Interviewer: The target is an HTH cro/C1-type domain-containing protein from Pseudomonadota: MNAPTDVQIINDADGKPAFVVIPYAQYLAQKIEPDLIPHEVVSRIVDGATPIRAWREHLNLTQDEVAKRMGITQPAFAQQETVSKPRKATREKIAAAFGITANQLEL

The starting binder is a nanobody, numbered sequentially rather than by an antibody scheme: QLQLVESGGGLVQAGGSLRLSCTASGSIDVAGWFRQGPGKEREFVAVIRFSDDKKYYVDSVKGRFTISRDNAKNTLYLQMNSLKSEDTAVYYCAALRDLGRLYALYWGKGTRVTVSS

Where does it sit?

Designer: Mainly along the target's P34–P38 stretch and the following helix, also reaching target K85–R91 and the C-terminus. All structures and binding outcomes here are computed, not measured.

Interviewer: In the binder, R49 grazes target S43 and V46, and Y106 rests on target P34. Does R49L/Y106L attach better?

Designer: No, far less well, by prediction. No reliable pose emerges, and either replacement could be responsible.

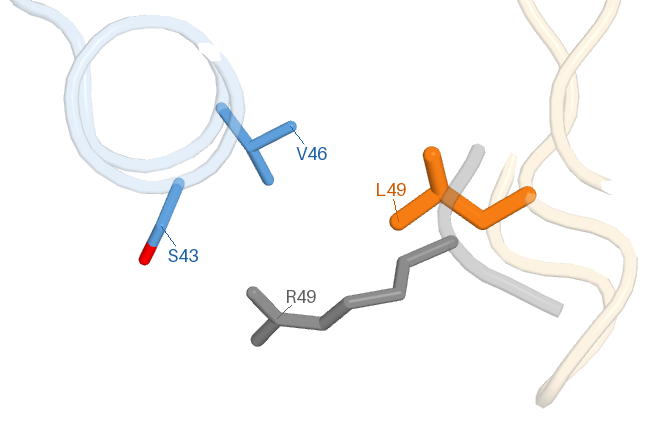
R49L near target S43 and V46, with the old side chain gray, the new orange and target residues blue. Each close-up shows one of several predicted models, with close polar atoms joined by dashes; some don't hold up in repeat predictions, and the text doesn't count them.

Interviewer: L99P/Y106L changes that tyrosine and a leucine brushing target L36. Weaker or stronger?

Designer: Much weaker, most likely, with no dependable pose. Suspicion falls on the shared Y106L.

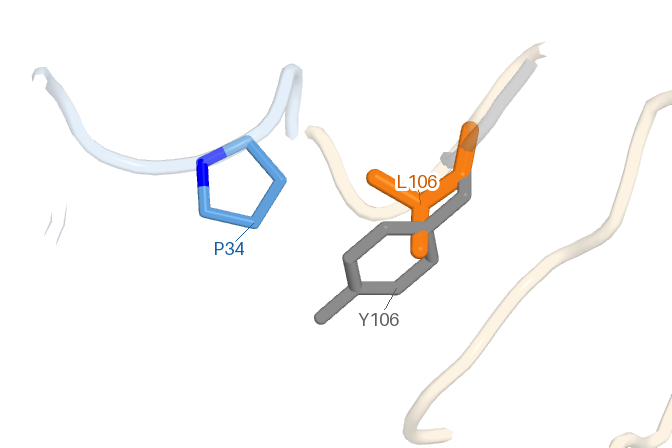
Y106L beside target P34, overlaid on the earlier pose.

Interviewer: How would you characterise R49K/Y106A, again facing target S43, V46 and P34?

Designer: Severely impaired predicted binding, and no settled placement. Lysine preserves the charge, so the missing ring seems the likelier cause.

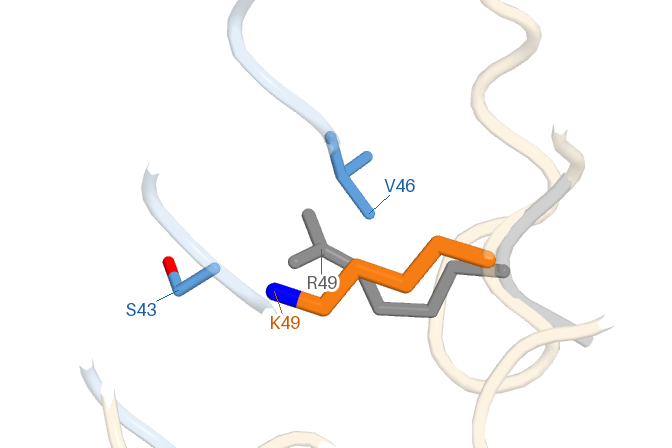
R49K near target S43 and V46, overlaid on the earlier pose.

Interviewer: Binder Y103 hydrogen-bonds backbone to backbone with target I37 and lies against H39 and V42. Y103L: gain, loss or wash?

Designer: A large predicted gain, making this mutant the incumbent, the design we build on. Those contacts persist, and binder D98 now presses against target H39. Leucine may fit more easily here.

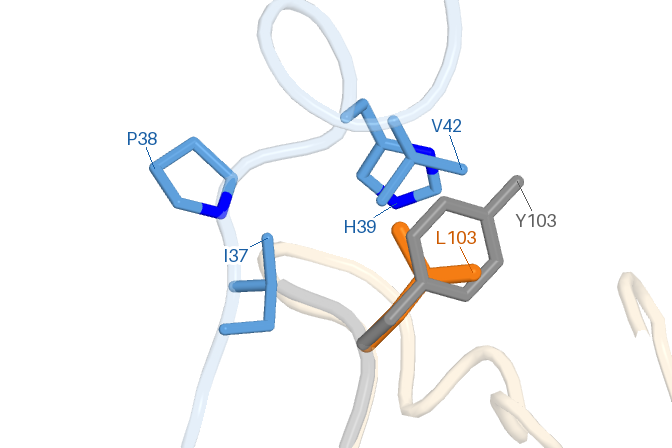
Y103L among target I37, P38, H39 and V42.

Interviewer: Would Y106D, replacing the ring on target P34, give a stronger or weaker binder?

Designer: Far weaker in the model, without a trustworthy pose. This isolates position 106: aromatic rings stack well on proline, and a small charged group probably cannot substitute.

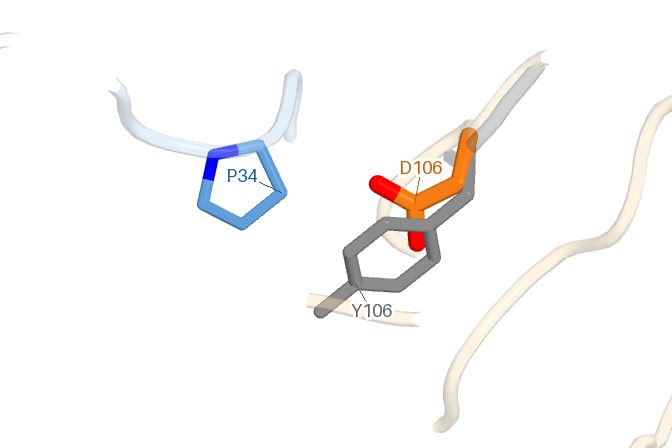
Y106D beside target P34, overlaid on the earlier pose.

Interviewer: Binder R101 only skims target H39. Is R101A tolerated without losing affinity?

Designer: No, predicted affinity drops. Alanine meets target I9, while binder E41 loses its salt bridge to target R91, suggesting a shifted pose.

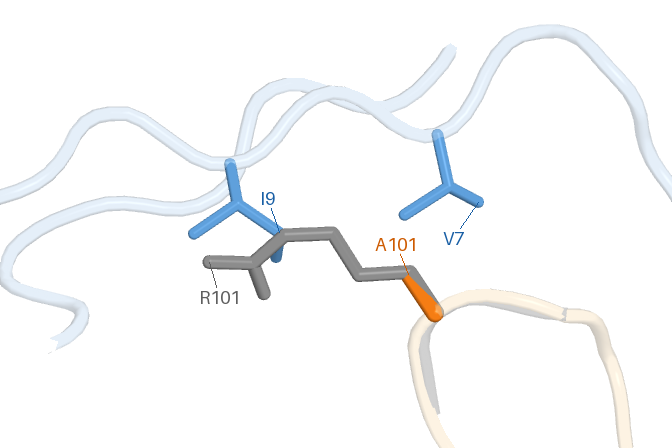
R101A near target V7 and I9, with the old binder overlaid on the new pose.

Interviewer: R101Q/Y106I alters the residues facing target H39 and P34. Does it attach better?

Designer: No, it is expected to attach far less well, and its placement is uncertain. Losing Y106 is again the likely problem.

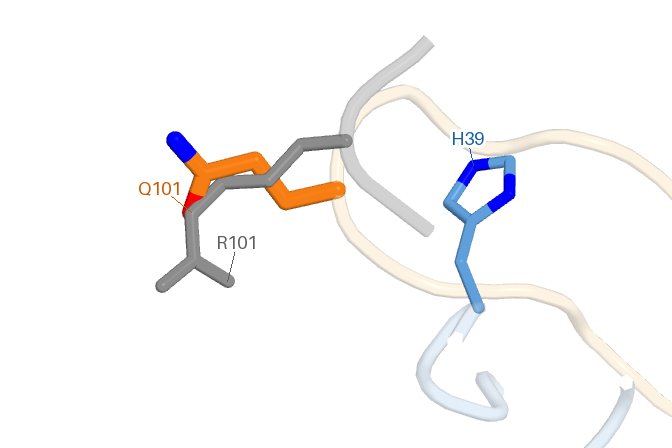
R101Q near target H39, overlaid on the earlier pose.

Interviewer: Binder K54 contacts target V46 and forms a salt bridge with D47. Is K54N weaker or stronger than the incumbent?

Designer: Much weaker, the prediction says. Asparagine still touches target V46 and hydrogen-bonds to D47, apparently a poor exchange for charge pairing.

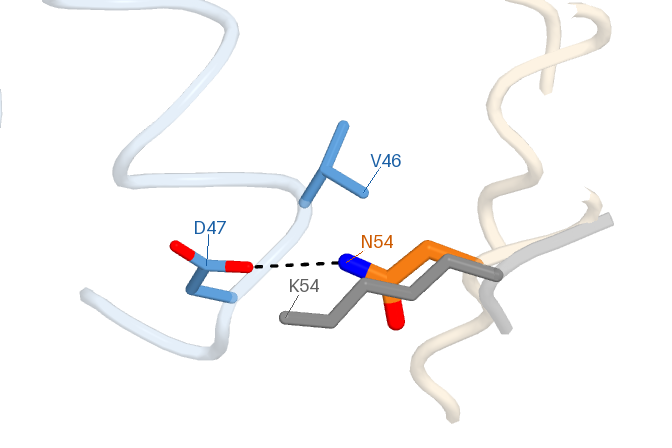
K54N beside target V46 and D47.

Interviewer: L102G/L103Y removes a side chain lying on target L36 and P38, and restores tyrosine against I37, H39 and V42. What is the outcome?

Designer: Improved computed binding, and a new incumbent. Tyrosine keeps those contacts, while glycine only brushes target L36, I37 and H39. Binder R101 gains a salt bridge to target E33 and binder W107 a hydrogen bond to target E106, though some other contacts go. Only L102G now differs from the start, so glycine plausibly lets the loop settle more favorably.

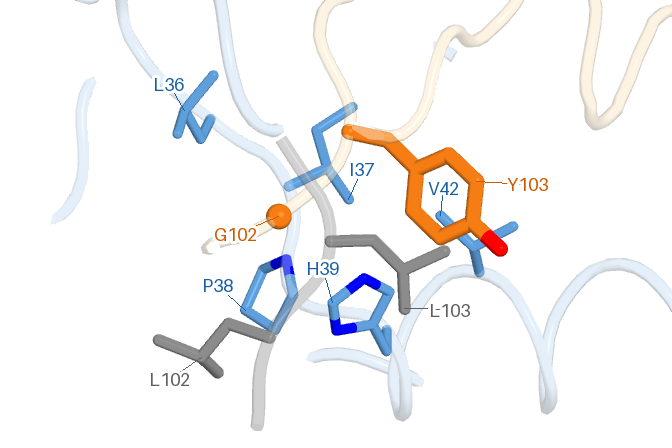
L102G/L103Y with target L36, I37, P38, H39 and V42.

Interviewer: Binder Y56 covers target G48, and binder L105 meets target I37 and L107. Y56L/L105M: gain, loss or wash?

Designer: A predicted wash, so the incumbent stays. Both new side chains keep those partners, probably because they remain hydrophobic, though binder V47 loses target V46 and the new W107 hydrogen bond disappears.

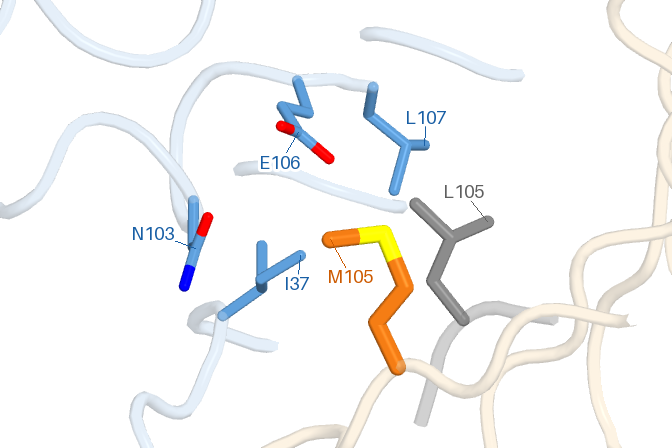
L105M among target I37, N103, E106 and L107.

Interviewer: Binder D98 hydrogen-bonds to target H39, which binder Y103 also touches. Is D98Y/Y103V stronger or weaker?

Designer: Far weaker as modelled, with no convincing pose. Losing aspartate's bond, adding bulk or shortening residue 103 could each contribute.

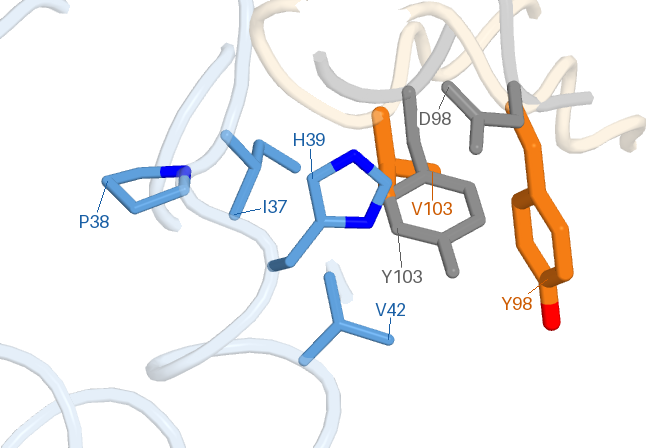
D98Y/Y103V with target I37, P38, H39 and V42.

Interviewer: Binder R49 now leans on target V46. Is R49Q tolerated?

Designer: Yes, with predicted affinity about unchanged, though it is not carried forward. Glutamine scarcely reaches target V46, and binder R101 picks up target L36. Arginine at 49 seems dispensable.

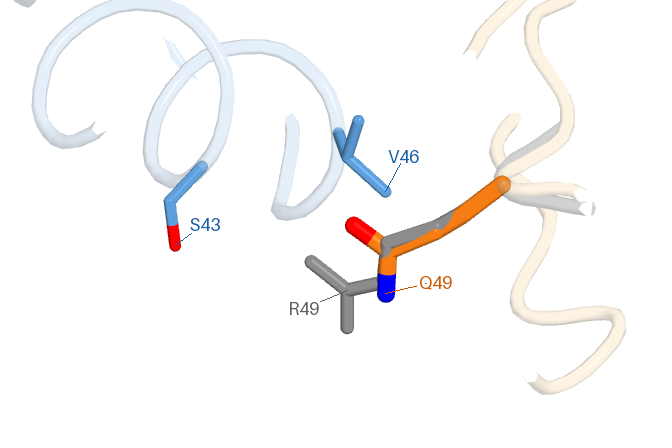
R49Q near target S43 and V46.

Interviewer: K54Y replaces the lysine touching target V46 and paired with D47. Does it attach better?

Designer: No, less well, by prediction. Tyrosine keeps target V46 but has no salt bridge, and binder V30, V47 and R49 lose their helix contacts. Charge again appears useful.

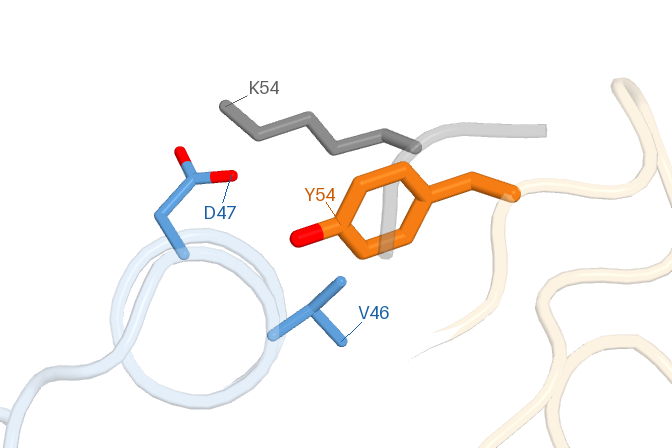
K54Y beside target V46 and D47.

Interviewer: Binder K55 has no consistent target contact. Would K55W bind weaker or stronger?

Designer: Probably neither; the predictions are roughly equal, and lysine stays. Tryptophan just grazes target V46, presumably too lightly to matter.

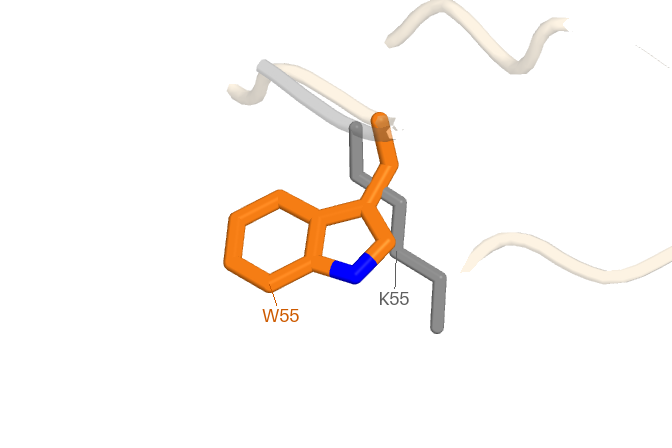
K55W, with no target residue close enough to draw.

Interviewer: How would you characterise Y56E/D98G, at the contacts with target G48 and H39?

Designer: Impaired binding is expected. Glutamate lies against target D47 and G48, while glycine makes no lasting contact. Repulsion between acids or losing the bond to target H39 could explain it.

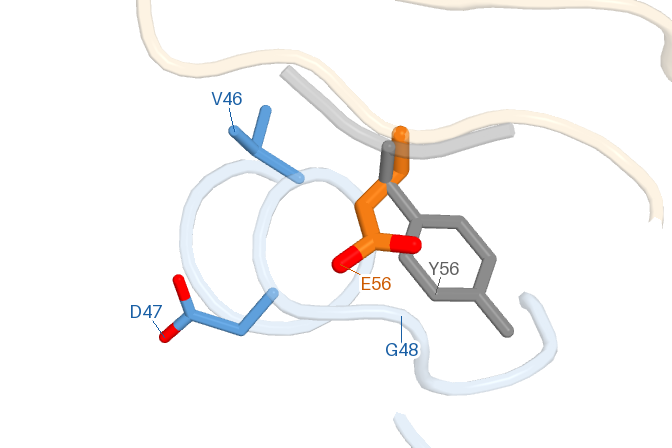
Y56E near target V46, D47 and G48.

Interviewer: Binder L99 lightly touches target L36. L99R: gain, loss or wash?

Designer: A predicted gain, and it becomes the incumbent. Arginine lies along target L36 and E33, taking over the salt bridge, while binder R101 now hydrogen-bonds to target E33's backbone. A long, positive side chain seems to suit this greasy and acidic patch.

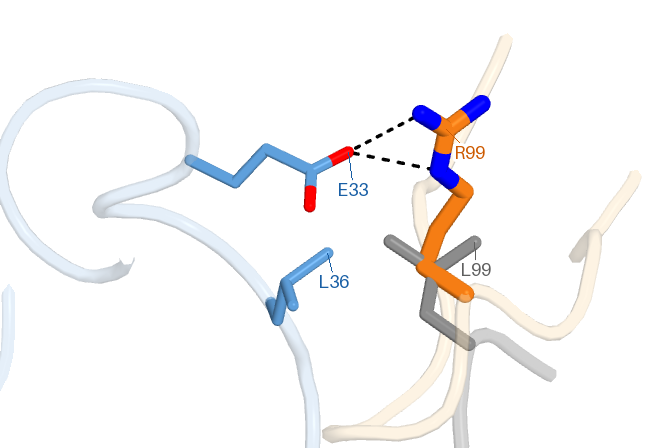
L99R beside target E33 and L36.

Interviewer: Would R99N, replacing that arginine on target E33 and L36, be stronger or weaker?

Designer: Weaker, as computed. Asparagine touches target L36 and hydrogen-bonds to E33, while binder R101 trades its backbone bond for its former salt bridge. Having both arginines engage target E33 appears preferable.

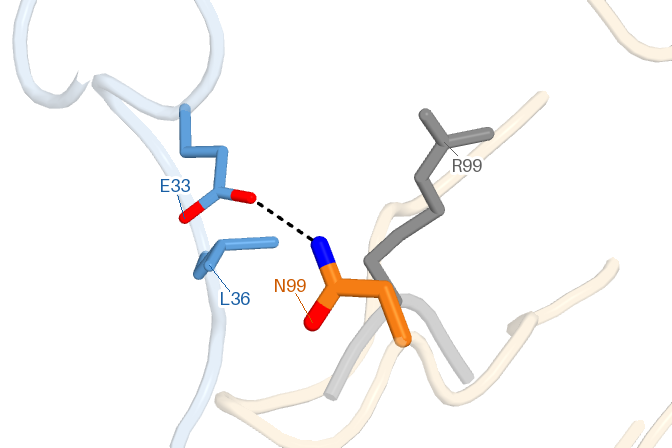
R99N beside target E33 and L36.

Interviewer: Which design comes out best overall?

Designer: The one carrying L99R/L102G, predicted to bind far better than the start, with a confidently modelled interface: QLQLVESGGGLVQAGGSLRLSCTASGSIDVAGWFRQGPGKEREFVAVIRFSDDKKYYVDSVKGRFTISRDNAKNTLYLQMNSLKSEDTAVYYCAALRDRGRGYALYWGKGTRVTVSS

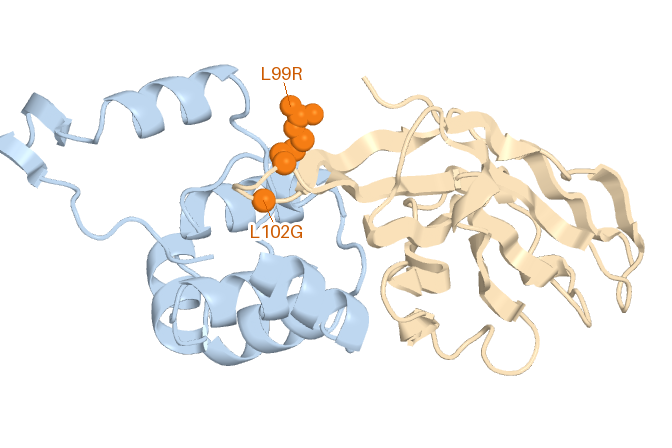
The final complex, with the target pale blue, the binder pale orange and the L99R/L102G changes as orange spheres.

Interviewer: What does this target want from a binder?

Designer: The predictions favor a binder loop that pairs its backbone with target I37 through position 103, where tyrosine or leucine covers target H39 and V42. Around it, they favor binder D98 bonding to target H39, glycine at 102, and arginines at 99 and 101 near target E33 and L36. Hydrophobic binder residues 30, 34, 47, 96 and 105 cover target I37, V42, V46 and L107, while binder E41 and R42 pair with target R91 and E106.

They also favor keeping binder K54, although its salt bridge to target D47 is absent from the final model. Binder positions 49 and 55 look more permissive. They argue against neutral residues at 54, trimming the loop's arginines, and especially replacing Y106, since every mutant lacking it is predicted to bind far worse.